The target is a ubiquitin-like domain-containing protein from Cyanophyceae, and the sequence used may represent a single domain. The binder, a nanobody, addresses a site formed by a helix and the neighbouring strands and loops.

Target sequence: METIKVTVRTVDGNFKKTTDVPGDMLIEDFQEQAQELANLSSVPCHLLLSLDKTTKILQGNDTFQGAGIQPGSLLTLTPNAEGGY

Starting binder sequence: EVQLVESGGGLVQPGGSLRLSCAASGFTVRFYSMSWVRQAPGKGLEWIGRITLLDIIAYNPSLKSLVTISRDNSKNTLYLQMNSLRAEDTATYYCARAYRHSLKRPGNLSYLDYWGQGTTVTVSS

Initially, binder CDR1 lies against target Met1, Thr3, Thr19, Asp20 and Pro22. CDR2 covers a largely nonpolar target patch including Met25, Phe30 and Leu37, while CDR3 meets the target's acidic Glu28, Asp29, Glu32 and Glu36. All structures and binding effects, however plausible, are computed rather than measured.

## Candidate 1

Binder tyrosine 32 is mutated to valine, leucine 54 to tyrosine, leucine 103 to arginine and lysine 104 to tyrosine. On the target, Tyr32 touches Met1; Leu54 touches Thr19, Phe30, Gln33 and Leu37; Leu103 touches Glu32, Gln33 and Glu36; and Lys104 grazes Glu32. The variant's affinity is estimated to be far below that of the starting design. No reliable pose emerges; crowding by Tyr54 is one possible cause among four mutations.

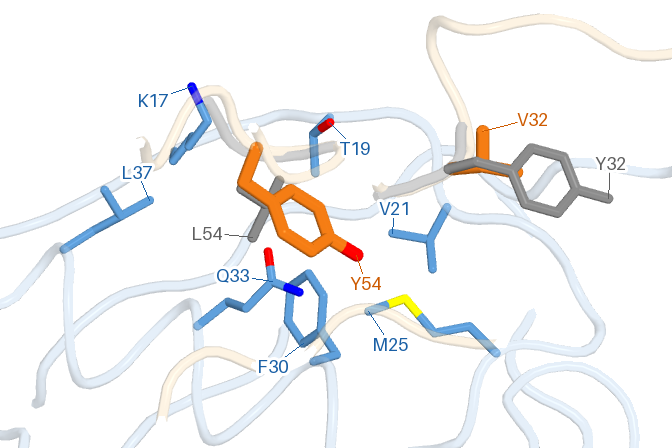
Leucine 54 to tyrosine and tyrosine 32 to valine, overlaid on the earlier pose near target Phe30 and Leu37, with old side chains gray, new ones orange and target residues blue. Throughout, dashed lines are the polar contacts of just the one model drawn; the text goes by what most predictions agree on, which may be fewer bonds.

## Candidate 2

Leucine 53 is mutated to methionine, arginine 100 to histidine, serine 102 to arginine and leucine 103 to asparagine. Leu53 contacts target Pro22 and Met25, Arg100 pairs with target Glu28 and Asp29, and the other two hydrogen-bond to target Glu32. With these mutations, predicted affinity falls. Met53 adds target Val21 and Phe30, and Arg102 takes over the salt bridges, but His100 disengages and Asn103 only grazes the helix. Lost helix packing may outweigh the gains.

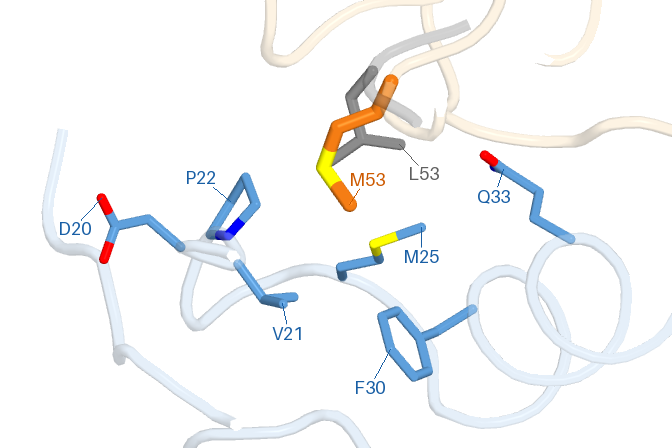
Leucine 53 to methionine, beside target Val21, Pro22, Met25 and Phe30.

## Candidate 3

Leucine 54, which rests against target Thr19, Phe30, Gln33 and Leu37, is mutated to asparagine. This binder is predicted to underperform the running best. Its placement is uncertain, plausibly because a polar amide, though similar in size, suits this nonpolar patch poorly.

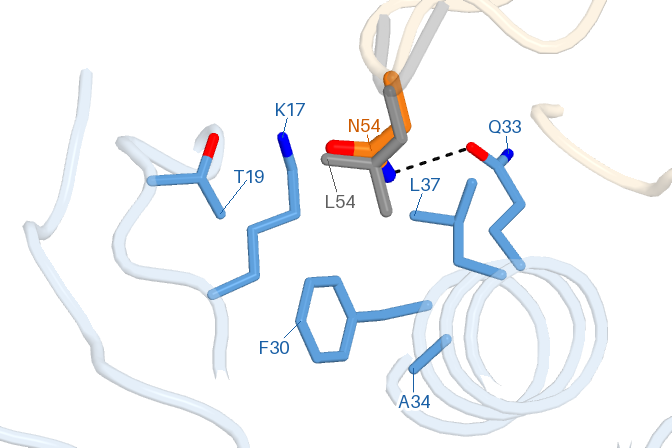
Leucine 54 to asparagine, near target Phe30 and Leu37.

## Candidate 4

Leucine 54 is mutated to serine, facing the same target patch around Phe30 and Leu37. Affinity is estimated to be far lower than that of the running best. No dependable pose results. Serine is both polar and short, and probably sacrifices more packing than asparagine.

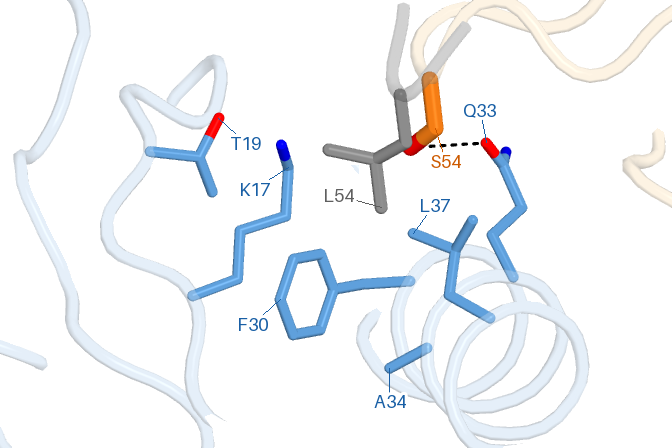
Leucine 54 to serine, near target Phe30 and Leu37.

## Candidate 5

Arginine 100, which touches target Leu26 and forms salt bridges with Glu28 and Asp29, is mutated to tyrosine. Predicted affinity holds about steady, and the mutation is not kept. Tyr100 makes no lasting contact, and binder His101 loses its backbone hydrogen bond to target Asp29. The salt bridges apparently contribute little, perhaps because water competes for the charges.

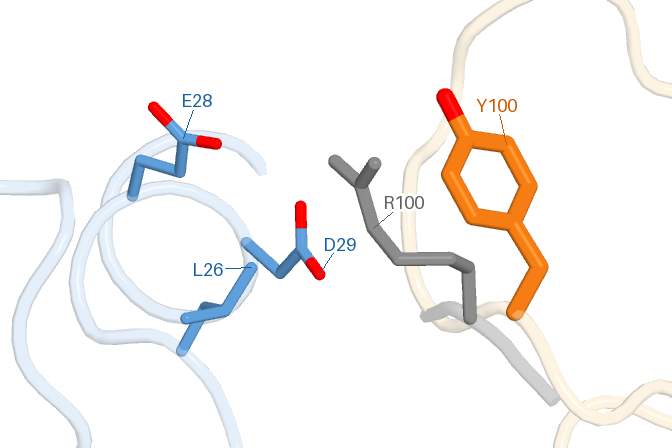
Arginine 100 to tyrosine, beside target Leu26, Glu28 and Asp29.

## Candidate 6

Leucine 103, which lies along target Glu32, Gln33 and Glu36 with a backbone hydrogen bond to Glu32, is mutated to isoleucine. This binder is predicted to outperform the running best and replaces it. Those contacts persist, and binder Ser102 gains a backbone hydrogen bond to target Asp29. Isoleucine's branching near the backbone may steady the loop.

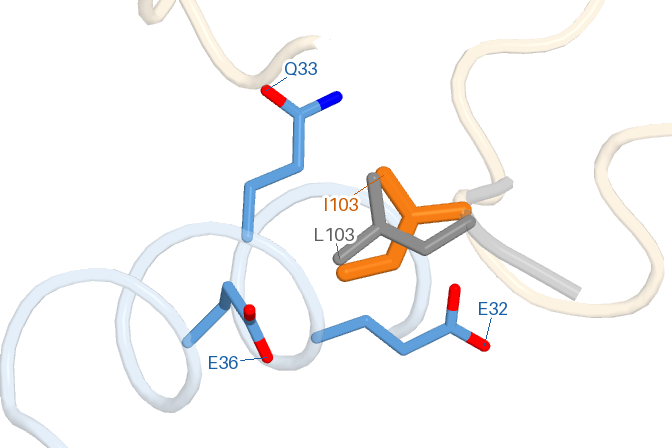
Leucine 103 to isoleucine, beside target Glu32, Gln33 and Glu36.

## Candidate 7

Tyrosine 32 and histidine 101 are each mutated to glutamine. Tyr32 touches target Met1; His101 touches target Met25 and Asp29, with backbone hydrogen bonds to Asp29 and Gln33. Estimated affinity exceeds that of the running best, and both mutations are carried forward. Gln32 only brushes target Pro22, while Gln101 keeps the Met25 contact and both bonds. Binder Leu53 gains target Val21 and Leu54 a backbone bond to target Gln33, although Arg30 loses its bond to target Thr19. CDR2 may sit more snugly, but neither mutation can be credited alone.

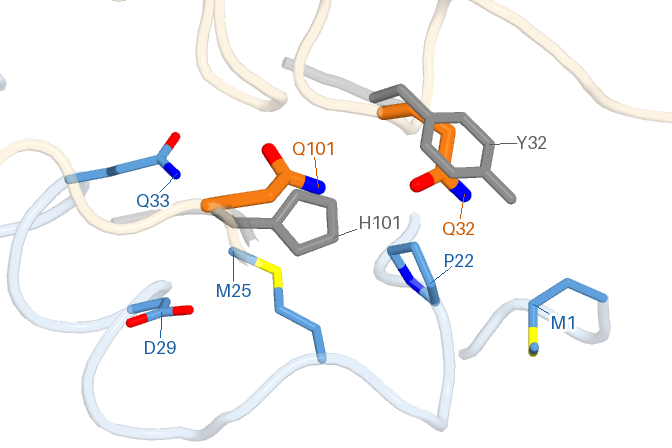
Histidine 101 and tyrosine 32 to glutamine, near target Met1, Met25 and Asp29.

## Candidate 8

Leucine 53 is mutated to threonine and isoleucine 56 to valine. Leu53 now covers target Val21, Pro22, Met25 and Phe30, and Ile56 covers target Gln33, Glu36 and Leu37. With this pair, computed affinity falls. Thr53 merely skims the surface and Val56 loses target Glu36, suggesting that the shorter side chains leave gaps.

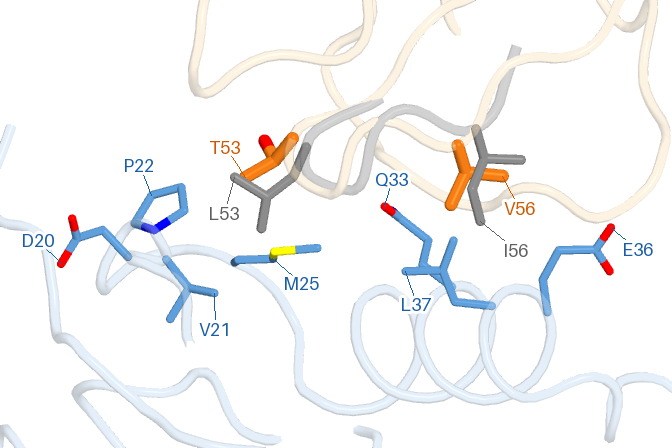
Leucine 53 to threonine and isoleucine 56 to valine, near target Pro22, Met25 and Glu36.

## Candidate 9

Arginine 30 is mutated to serine, phenylalanine 31 to leucine, aspartate 55 to glutamate and isoleucine 57 to leucine. Arg30 grazes target Thr19, Phe31 contacts target Thr3, Asp20 and Pro22, and the others lack stable contacts. This binder is predicted to outperform the running best, and all four mutations are kept. Leu31 retains phenylalanine's partners and the other three do not engage, so the contacts leave the gain unexplained.

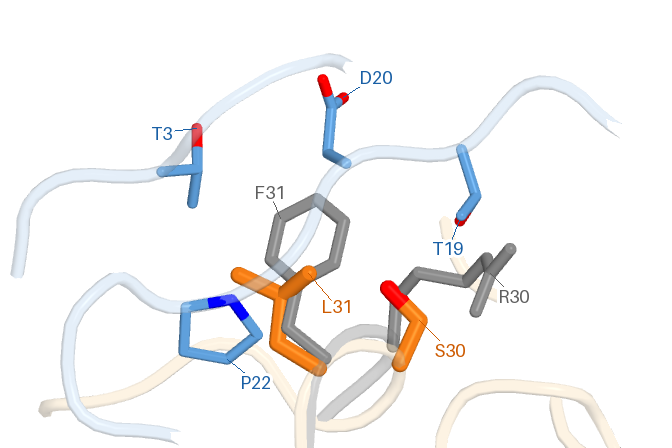
Phenylalanine 31 to leucine and arginine 30 to serine, near target Thr3, Thr19, Asp20 and Pro22.

## Candidate 10

Leucine 31 is mutated to tyrosine and leucine 53 to valine. Both touch target Pro22, the first alongside Thr3 and Asp20, the second alongside Val21, Met25 and Phe30. Estimated affinity is far below that of the running best. Tyr31 loses target Asp20, and Val53 makes only glancing contact despite being nonpolar, suggesting that reach matters. A new salt bridge from binder Lys104 to target Glu32 does not compensate.

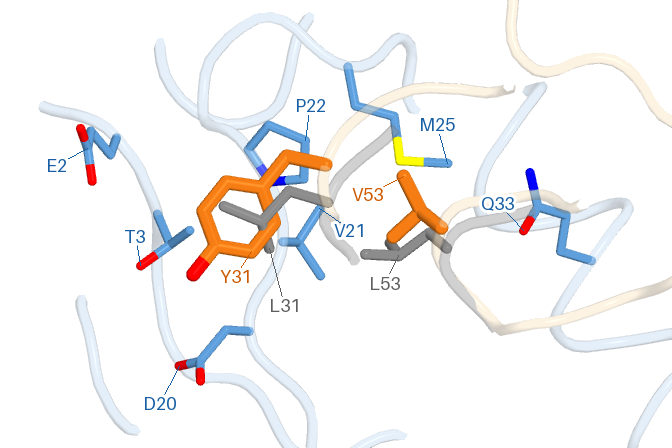
Leucine 53 to valine and leucine 31 to tyrosine, near target Thr3, Pro22 and Met25.

## Candidate 11

Leucine 53 is mutated to serine, serine 102 to threonine, isoleucine 103 to leucine and tyrosine 111 to glycine. Leu53 occupies the patch around target Met25, Ser102 and Ile103 bond to target Glu32, and Tyr111 has no consistent target partner. Modelled affinity falls sharply. Thr102 and Leu103 preserve their contacts, but Ser53 nearly disengages and binder Leu54 loses its backbone bond to target Gln33. Weaker CDR2 packing is a likely contributor, as is reversing the mutation at 103.

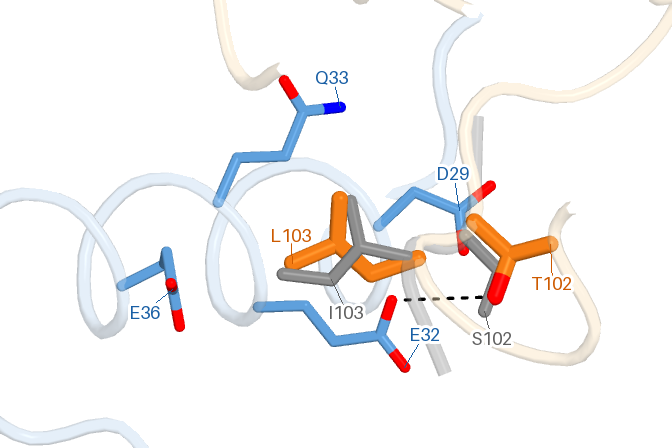
Isoleucine 103 to leucine and serine 102 to threonine, beside target Glu32 and Glu36.

## Candidate 12

Glutamine 101, which touches target Met25 and makes backbone bonds to Asp29 and Gln33, is mutated to tyrosine. This binder is predicted to underperform the running best by a wide margin. Tyr101 adds packing against target Pro22 and Asp29, but binder Leu53 loses target Val21, Met25 and Phe30. The ring appears to displace a more valuable neighbour.

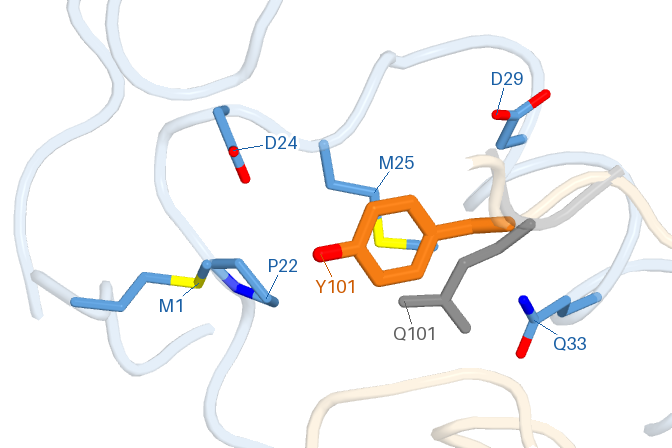
Glutamine 101 to tyrosine, beside target Pro22, Met25 and Asp29.

## Candidate 13

Leucine 54 is mutated to threonine, isoleucine 56 to leucine, and serine 102 and isoleucine 103 to phenylalanine. All four contact the target helix, the first two sharing Leu37 and the others Glu32. Affinity is estimated to be far lower than that of the running best. The complex cannot be modelled confidently. Thr54 is suspect given the other polar replacements there, though the two rings may also crowd the helix.

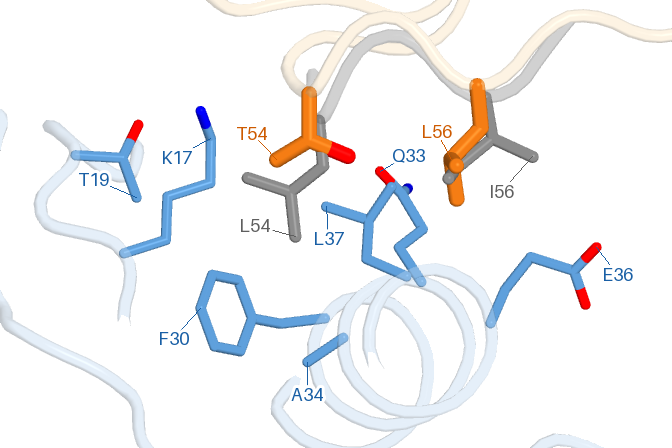
Leucine 54 to threonine and isoleucine 56 to leucine, overlaid on the earlier pose near target Phe30, Gln33 and Leu37.

## Candidate 14

Leucine 53, seated on target Val21, Pro22, Met25 and Phe30, is mutated to phenylalanine. With this mutation, predicted affinity declines. Phe53 keeps those partners and adds target Gln33, but binder Leu31 loses target Asp20, and Leu54 loses target Ala34 and its Gln33 backbone bond. The extra bulk probably unseats its neighbours.

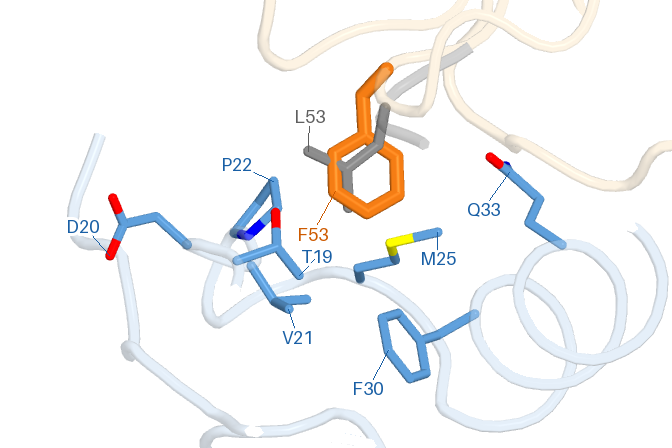
Leucine 53 to phenylalanine, beside target Pro22, Met25 and Phe30.

## Candidate 15

Leucine 31 is mutated to phenylalanine and leucine 53 to aspartate. Leu31 touches target Thr3, Asp20 and Pro22, and Leu53 the adjoining nonpolar patch. This binder is predicted to fall far short of the running best. No reliable pose is found. Because earlier designs accommodate Phe31, burying a charge at 53 is the likelier cause.

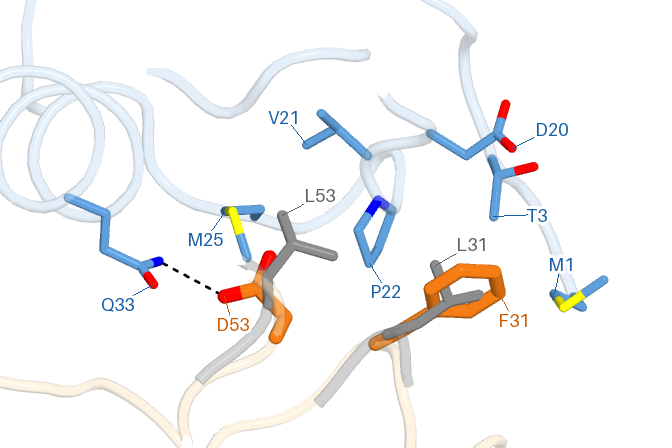
Leucine 53 to aspartate and leucine 31 to phenylalanine, near target Thr3, Pro22 and Met25.

## Candidate 16

Glutamine 101, in contact with target Met25, Asp29 and Gln33, is mutated to aspartate. Estimated affinity is lower than that of the running best. Asp101 adds a hydrogen bond to target Gln33 but loses the backbone bond to Asp29, while binder Ser102 and Ile103 lose their bonds to target Glu32. Repulsion from the acidic helix may shift the loop.

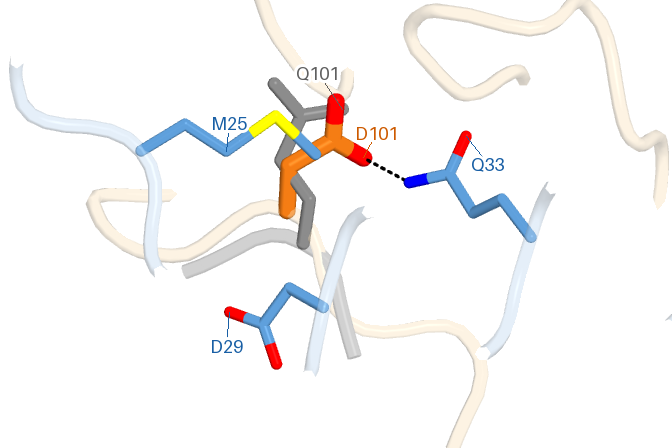
Glutamine 101 to aspartate, beside target Met25, Asp29 and Gln33.

## Final design and target preferences

Candidate 9 is the overall best, with predicted binding far stronger than at the start. It carries Ser30, Leu31, Gln32, Glu55, Leu57, Gln101 and Ile103.

Final binder sequence: EVQLVESGGGLVQPGGSLRLSCAASGFTVSLQSMSWVRQAPGKGLEWIGRITLLEILAYNPSLKSLVTISRDNSKNTLYLQMNSLRAEDTATYYCARAYRQSIKRPGNLSYLDYWGQGTTVTVSS

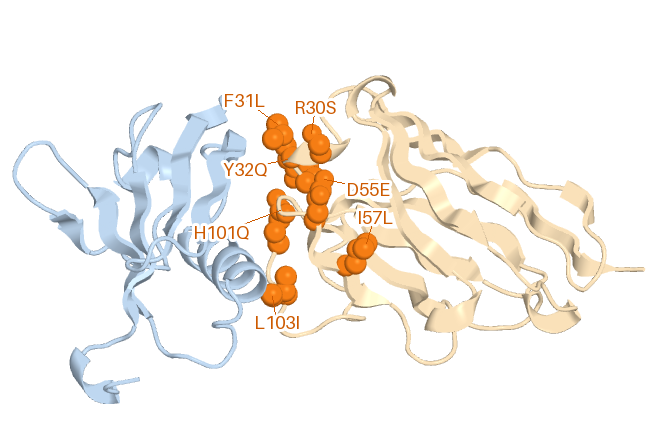
The final complex, with the target pale blue, the binder pale orange and side chains that differ from the start as orange spheres.

The predictions favor leucines at binder positions 53 and 54, covering the target's nonpolar patch of Val21, Pro22, Met25, Phe30 and Leu37. Every candidate replacing either fares worse, whether the substitute is smaller, aromatic, polar or charged, although many carry additional mutations. Binder Leu31 and Ile56 extend the packing, and Thr52 hydrogen-bonds to target Gln33.

Along the acidic helix, the predictions favor a neutral, moderately sized Gln101 and a branched Ile103, with binder residues 101 to 103 keeping their hydrogen bonds. Tyrosine and aspartate at 101 are disfavored, whereas the Arg100 salt bridges appear dispensable. Added contacts are best avoided when they come at the expense of the two central leucines.